Designing a minibinder against a bacterial response regulator

The target is a response regulator from Pseudomonadota, or possibly one domain of it. The binding site combines a largely nonpolar helical surface with neighboring loops that carry both nonpolar and charged side chains.

Target sequence: MTTGEAARMLGVGLNTVKRWINRGDLRGVCTPGGHWRISKEDLYAFMRGKGLPIPGRDKTTPVRMLIVDDDPFVCTLLRAVLEQADFPSETQCVHDGYTGLMRIGAWRPDVLVLDILMPGINGLEVLNRIRADPDLDDMAIVVITAIFDRSDVVQAARSAGVAAILPKPVEARRLLDIIGACMALPVPFPDEERGALQR

Starting binder, 86 residues: MEEEVKRIVDSMMEDVLNKEPLKYKKEDLISIAEEVLEEEEDEEDRELLRYYLNQLKRTDDPFTILDILHEIYKYLKRKRRLRERQ

The predicted pose of the binder on its target:
């Protein structure tokens, strides 16, 4: 993101963001054109280190979640998991990579949950096409993988800058926690009691 | 065994969708997974089934339990189809 985008997210002036970069408090990369770029990960790490609340989207705006998985049973299960979210959401599912790419373009989901090992156009090709389009850089991608996937497949997904790679079986709490963090949604309140973690 | 696991998976999906507790006891599901493992001779498939069995023992999450049982069903279905081709 740009320094202007970061300033809007933080609710501060542009010069404040530039001062943080210049002091080294916030990591940024200067492009050959002389513009600063800040990754969402670095921005969120900075905000957490300062004890600042991550700016949330409007809590009444549904998070659009697209599931791409060739197994209809898995889609039904993941939809049921995502419906446990304590934030408004809309979930769609498609069963192949070509339909997935078309739906990404037409519906513009906020989160993509992607099975990396689909038949036909595979999930790595889907990732490559998404990352070739800068208009999709704001879409969070969560990859779901089989436990015995090849390490080169997993490393390719990491290189594409996905938000997470989750092995099967999928843990509902972990998936919802990842989505909440990616969307800058309120994290469930910390509870001093161990059994009351609500992630 | 395949048909039994399929019926269990379908029943558990209904429980999950209706937001009801799973009607199967985890101990019974573990026993089924152990039986599937004991009958398997291929070491790669045994390793996969052992991983699922260990995950089943470690979780109380109904979505995770259902996902594991569905994977076991898919494994049994795949093994049947391979035997029918030979």
């Amino acid at each position: 993101m740009t320094t202007g985008e970061a300033a809007r997210m933080l609710g501060v002036g542009l010069n404040t963001v530039k001062r943080w970069i210049n002091r080294g408090d916030l990591r940024g990369v200067c492009t050959p054109g002389g513009h600063w770029r800040i990754s969402k990960e670095d921005l969120y790490a900075f905000m957490r280190g300062k004890g600042l609340p991550i700016p949330g989207r409007d809590k009444t705006t549904p998070v659009r979640m697209l599931i791409v998985d060739d197994d209809p049973f898995v889609c039904t299960l993941l939809r049921a998991v995502l419906e446990q979210a304590d934030f408004p959401s809309e979930t769609q599912c498609v069963h192949d990579g070509y339909t997935g790419l078309m739906r990404i373009g037409a519906w513009r989901p906020d989160v993509l949950v992607l099975d990396i090992l689909m038949p036909g156009i595979n999930g790595l090709e889907v990732l490559n096409r998404i990352r070739a389009d800068p208009d999709l850089d704001d879409m969070a991608i969560v990859v779901i993988t089989a436990i015995f996937d090849r390490s080169d497949v997993v490393q390719a997904a990491r290189s594409a800058g996905v938000a997470a790679i989750l092995p099967k079986p999928v843990e509902a709490r972990r998936l919802l926690d990842i989505i909440g963090a990616c969307m800058a949604l309120p994290v469930p309140f910390p509870d001093e009691e161990r059994g009351a973690l609500q992630r | 065994m395949e048909e039994e696991v399929k019926r269990i998976v379908d029943s558990m999906m209904e429980d999950v969708l209706n937001k009801e507790p799973l009607k199967y006891k985890k101990e019974d599901l573990i026993s089924i997974a152990e039986e599937v493992l004991e009958e398997e001779e291929d070491e790669e498939d045994r390793e996969l089934l052992r991983y699922y069995l260990n995950q089943l023992k470690r979780t109380d999450d109904p979505f995770t339990i259902l996902d594991i049982l569905h994977e076991i069903y898919k494994y049994l279905k795949r093994k049947r189809r391979l035997r029918e081709r030979q």

The target's helical surface includes F73, T76, L77, A80, V81 and Q84, while its loops supply D71, I147, F148 and the stretch from K168 to E171. The binder meets them with its first, third and fourth helices. Every structure and outcome here is a computed prediction, not a laboratory measurement. Each round makes one change to the parent sequence, meaning the best binder so far, and is judged against it.

1. Is E71M expected to enhance affinity or reduce it? It is expected to enhance it. In the binder's fourth helix, E71 forms a salt bridge with target K168, whereas methionine lies against both K168 and P169. Binder K74 also no longer sits near the like charge of K168. Nonpolar contact and reduced repulsion probably outweigh the lost salt bridge. E71M joins the parent sequence.

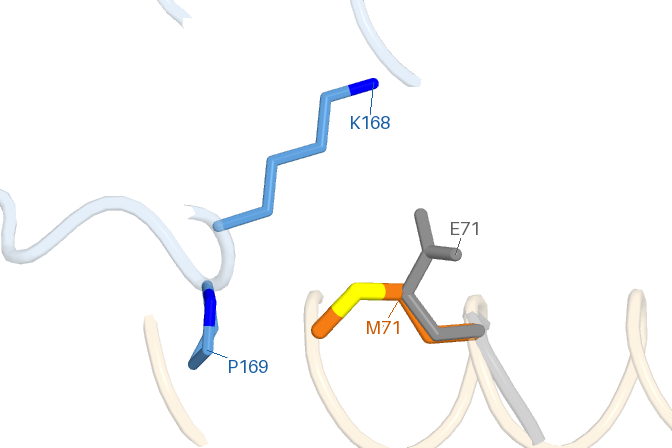
E71M beside target K168 and P169, with the old side chain in gray, the new one in orange and target residues in blue. In every panel, a dashed line is a polar contact in that particular model; the text follows the consensus of the predictions, so the two can differ.

2. Would F63H hurt the binder's grip on the target? Yes, it is predicted to weaken binding. F63, in the fourth helix, rests against target L77, A80, V81, Q84 and A172. Histidine keeps all but A172 and adds a hydrogen bond to Q84, which apparently cannot compensate for putting a smaller, more polar ring on a mostly nonpolar patch. F63 stays.

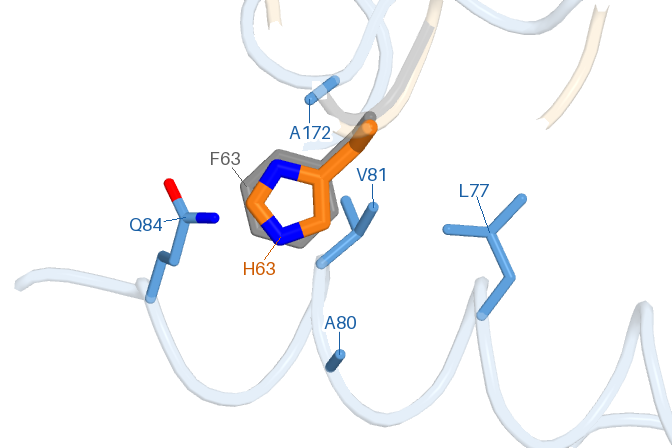
F63H with target L77, A80, V81, Q84 and A172.

3. Does M13I do anything to binding at all? Yes, it greatly weakens predicted binding. From the first helix, M13 reaches target F73, T76 and L77, but isoleucine reaches only F73. Binder L17, L48 and Y51 also lose touch with target T76, F148 and I147, respectively. A shorter, branched side chain seems unable to span this surface, and M13 is retained.

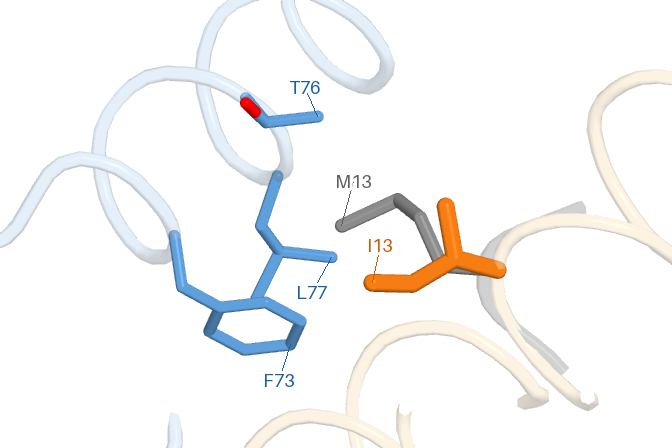
M13I with target F73, T76 and L77.

4. Is the V9I variant a stronger or weaker binder than the parent sequence? Weaker, by prediction. Either side chain at this first-helix position touches target F73. Binder H70 gains packing against target D71, while binder L17 loses target T76. The extra methyl group may nudge the first helix out of its fit, so V9 stays.

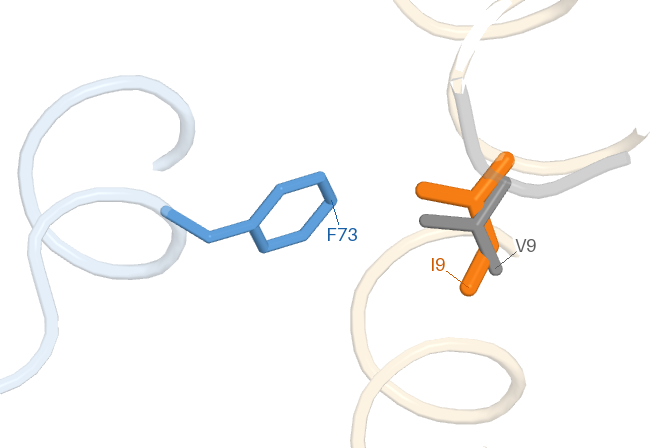
V9I beside target F73.

5. Up, down, or flat: binding after D61F? Sharply down, as modelled. D61 lies in a binder loop and only grazes target A172, and phenylalanine likewise just brushes target E171. Elsewhere, binder L66 loses contact with target L77. These small differences do not readily explain so large a drop. The change is discarded.

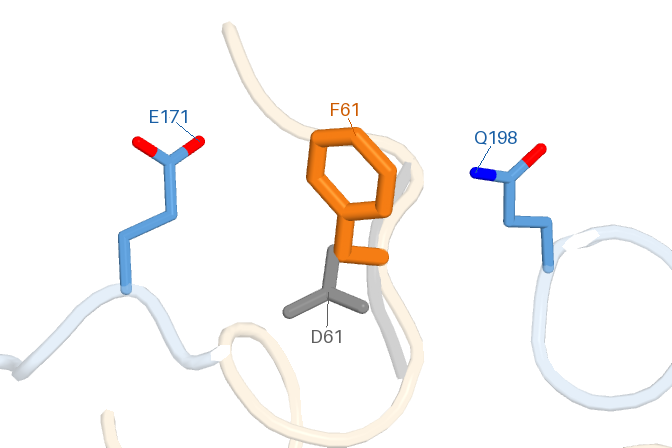
D61F with target E171 and Q198, the old binder overlaid on the new pose.

6. Is F63Q expected to raise affinity or lower it? It is expected to lower it greatly. Phenylalanine covers the target patch around A80 and V81, but the glutamine variant cannot be placed reliably, so its contacts are unknown. Together with the histidine result, this suggests a need for a large, mostly nonpolar ring. F63 again stays.

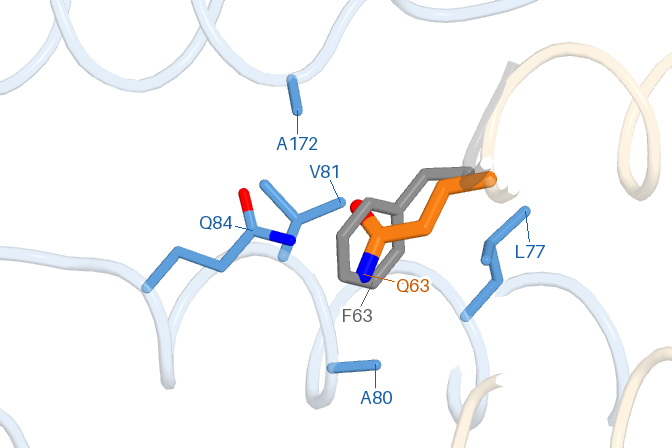
F63Q with target L77, A80, V81, Q84 and A172.

7. Would D67H loosen the binder's hold? No, it is predicted to tighten it. In the fourth helix, D67 touches target L77 and P169 and hydrogen-bonds to the backbone of target V170. Histidine preserves all this and also packs against V170. Binder Y52 now meets target P169 as binder Q55 and T64 leave it, and T64 gains a hydrogen bond to the backbone of target A172. A largely uncharged ring plausibly suits these nonpolar surroundings better than a carboxylate. D67H joins E71M in the parent sequence.

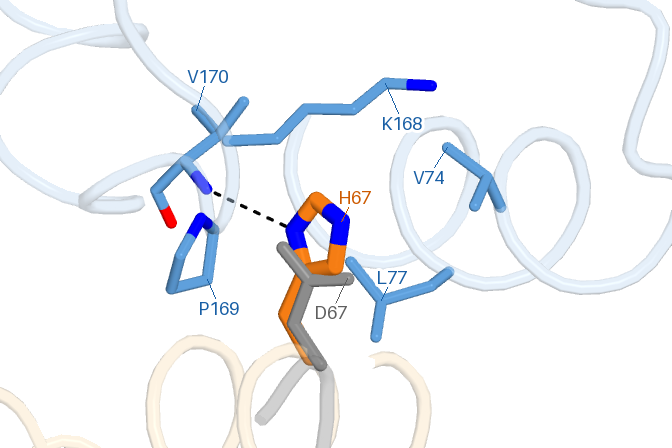
D67H among target V74, L77, K168, P169 and V170.

8. Does L48R affect binding at all? Not really, it is predicted to be neutral. L48, in the third helix, leans on target F148, whereas arginine finds no lasting partner on the target. The leucine contact therefore seems to contribute little. The parent sequence is unchanged.

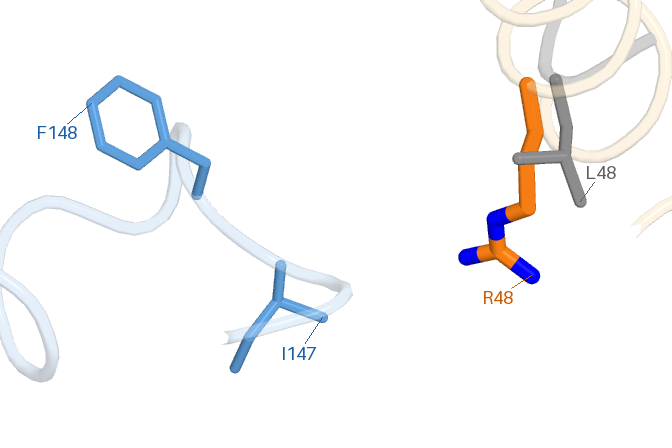
L48R with target I147 and F148.

9. Is the D61N variant stronger or weaker than the parent sequence? Neither, its computed binding is about on par. Asparagine keeps the binder loop's glancing contact with target A172 and also brushes R173. Binder L48 and Y51 lose target F148 and I147 at no evident cost. The negative charge at binder position 61 appears dispensable, but the change is not adopted.

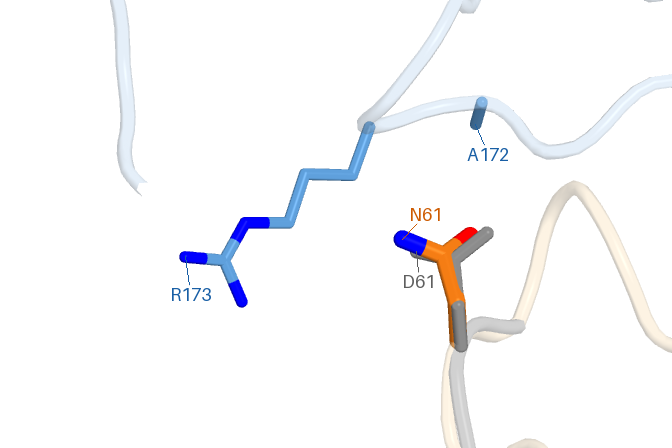
D61N with target A172 and R173.

10. Up, down, or flat: where does M13F take binding? Down, in the prediction. Phenylalanine keeps methionine's contacts with target F73 and T76 but misses L77, and binder L17 comes away from T76. Isoleucine shares both losses, which suggests that methionine's flexible reach matters more than nonpolar bulk alone. M13 stays.

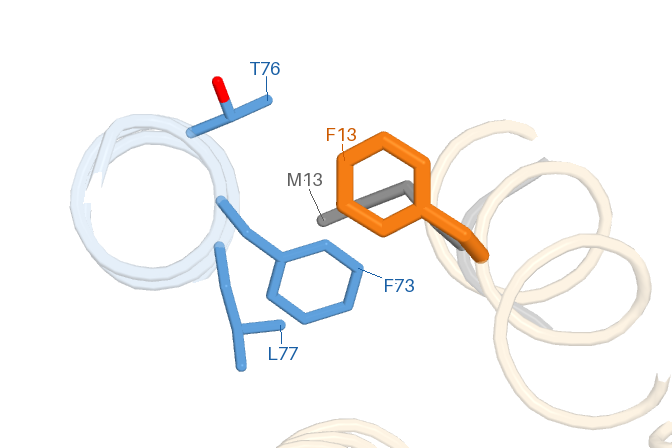
M13F with target F73, T76 and L77.

11. Is F63Y expected to be affinity-enhancing or affinity-reducing? It is expected to be neither. In the current parent sequence, F63 contacts target A80, V81 and Q84, and tyrosine adds L77 to these. Unlike histidine or glutamine, it retains the benzene ring, which probably explains why it is tolerated. With no clear gain, F63 remains.

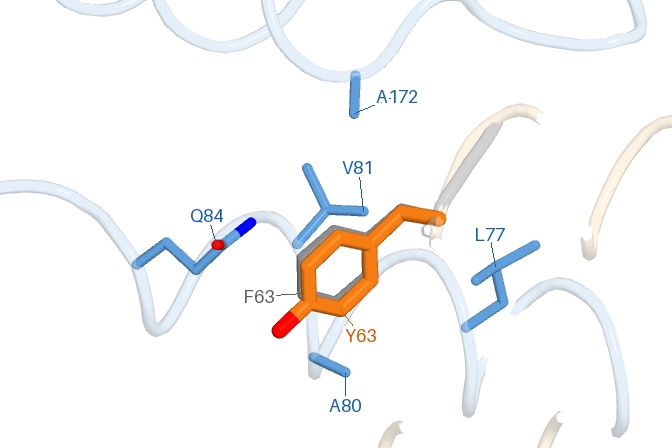
F63Y with target L77, A80, V81, Q84 and A172.

12. Would I68W hurt the binder's grip? Yes, predicted binding is much weaker. Both side chains reach target P169 from the fourth helix, but with tryptophan the binder shifts position. Binder Y52 loses P169, binder L48 loses target F148, and binder T64 trades its hydrogen bond to target A172 for contact with P169. The indole is probably too bulky for this spot, and the change is dropped.

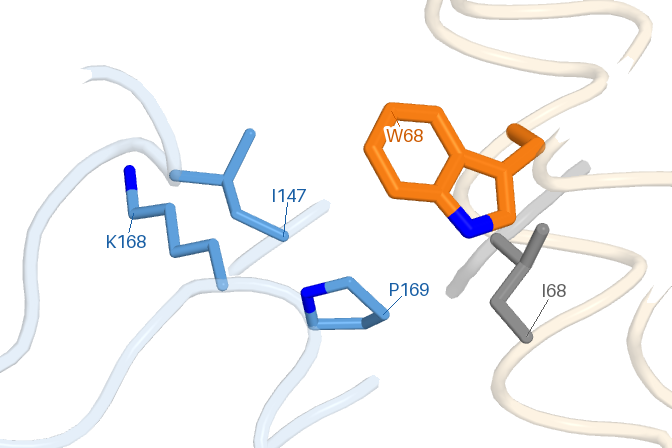
I68W with target I147, K168 and P169.

13. Does I68V make any difference to binding? Not really, the modelled effect is neutral. Valine sits against target P169 as isoleucine does, and the other contacts persist. This position seems to accept a slightly smaller side chain far more easily than a much larger one. The parent sequence keeps I68.

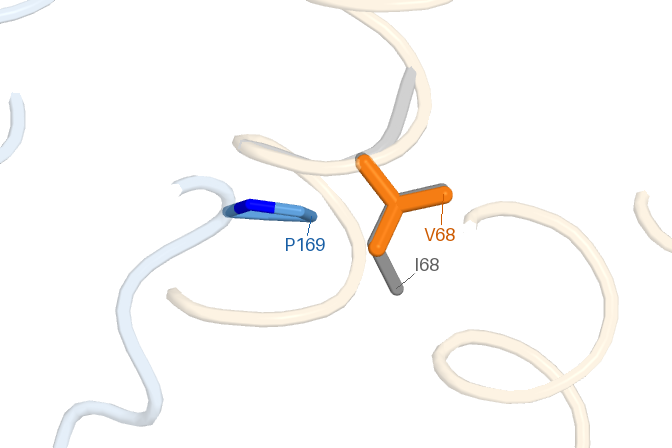
I68V beside target P169.

14. Does the L48H variant bind more strongly or more weakly than the parent sequence? Neither, the two are predicted to be about level. Histidine gives up leucine's contact with target F148 without a stable replacement, and binder Y51 parts from target I147. This again suggests that these target loop residues matter little. The change is not kept.

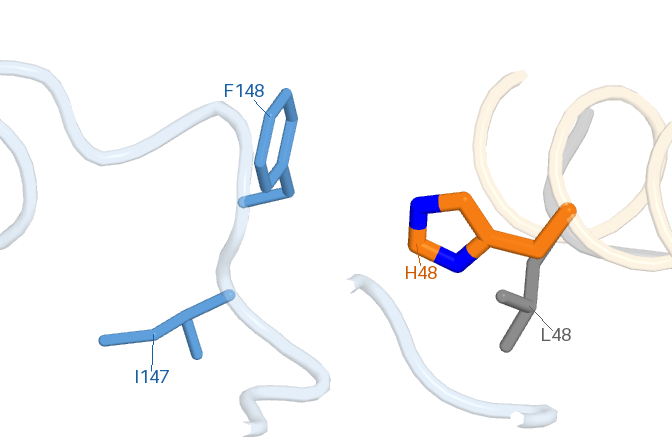
L48H with target I147 and F148.

15. Up, down, or flat: binding after L48E? Flat, as computed. Glutamate also lets go of target F148 and settles on nothing else. Since positive and negative replacements fare alike, charge at binder position 48 appears unimportant. L48 stays.

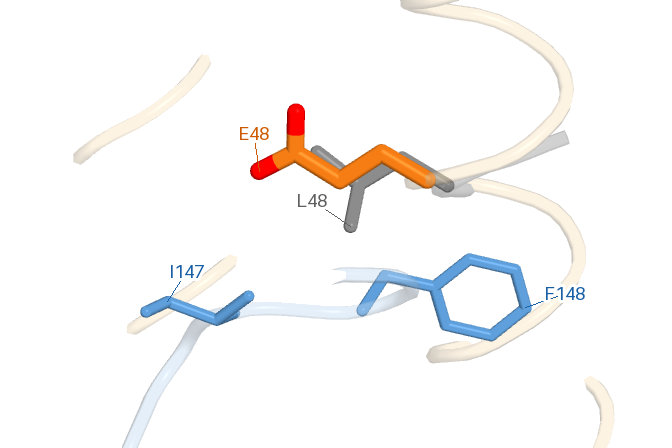
L48E with target I147 and F148.

16. Is L66F expected to enhance or reduce affinity? It is expected to reduce it sharply. L66, in the fourth helix, bridges target F73 and L77. Phenylalanine touches only L77, and binder M13 loses its own contact with that residue. The rigid ring may crowd a closely fitted nonpolar cluster, so L66 is retained.

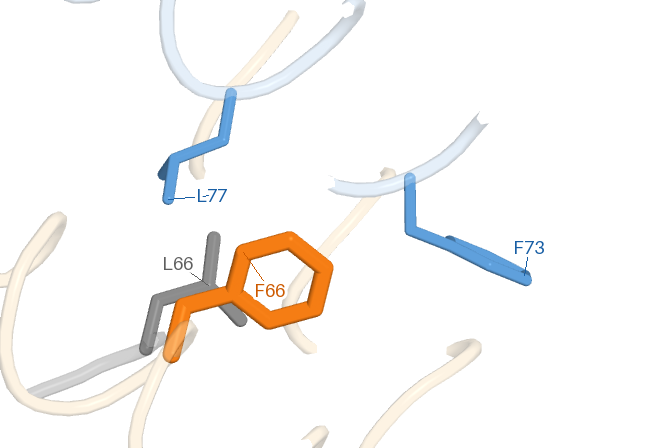
L66F with target F73 and L77.

17. Would D10L weaken the binder's hold? No, predicted binding holds steady. D10, in the first helix, only skims target F73, and leucine makes no consistent target contact. The position is probably too peripheral for a nonpolar side chain to help. The change is not carried forward.

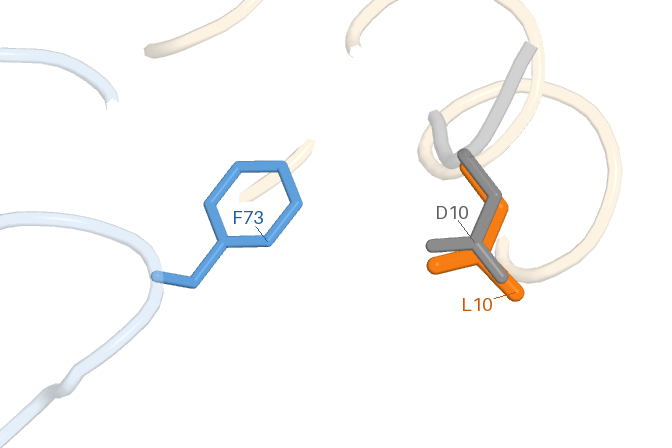
D10L with target F73.

The best design carries E71M and D67H. It is predicted to bind far better than the starting binder, and its interface is modelled with confidence.

Final sequence: MEEEVKRIVDSMMEDVLNKEPLKYKKEDLISIAEEVLEEEEDEEDRELLRYYLNQLKRTDDPFTILHILHMIYKYLKRKRRLRERQ

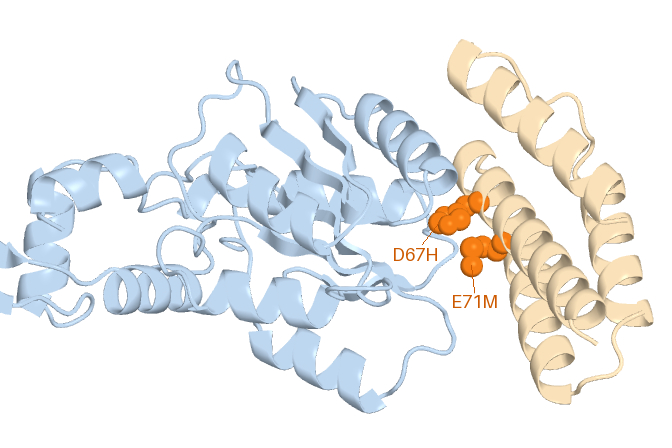
The final complex, with the target in pale blue, the binder in pale orange and the changed side chains, H67 and M71, as orange spheres.

The predictions favor a closely fitted nonpolar cluster over target F73, T76 and L77, with a small valine at binder position 9, a flexible methionine at 13 and leucine at 66. Over target A80, V81 and Q84, they favor phenylalanine or tyrosine at binder position 63.

Along the target's K168 to V170 loop, they prefer histidine at binder position 67, which packs while keeping a backbone hydrogen bond, and isoleucine or valine at 68. Methionine is preferred to glutamate at binder position 71, although its direct contacts do not persist in the final model. Binder H70 and K74 provide a hydrogen bond and a salt bridge to target D71, but no round tests their worth.

Binder positions 10 and 48 tolerate the replacements tried, and 61 accepts asparagine. The changes to avoid, by these predictions, are added bulk at 9, large rings at 61, 66 or 68, branched or aromatic replacements at 13, and smaller polar side chains at 63.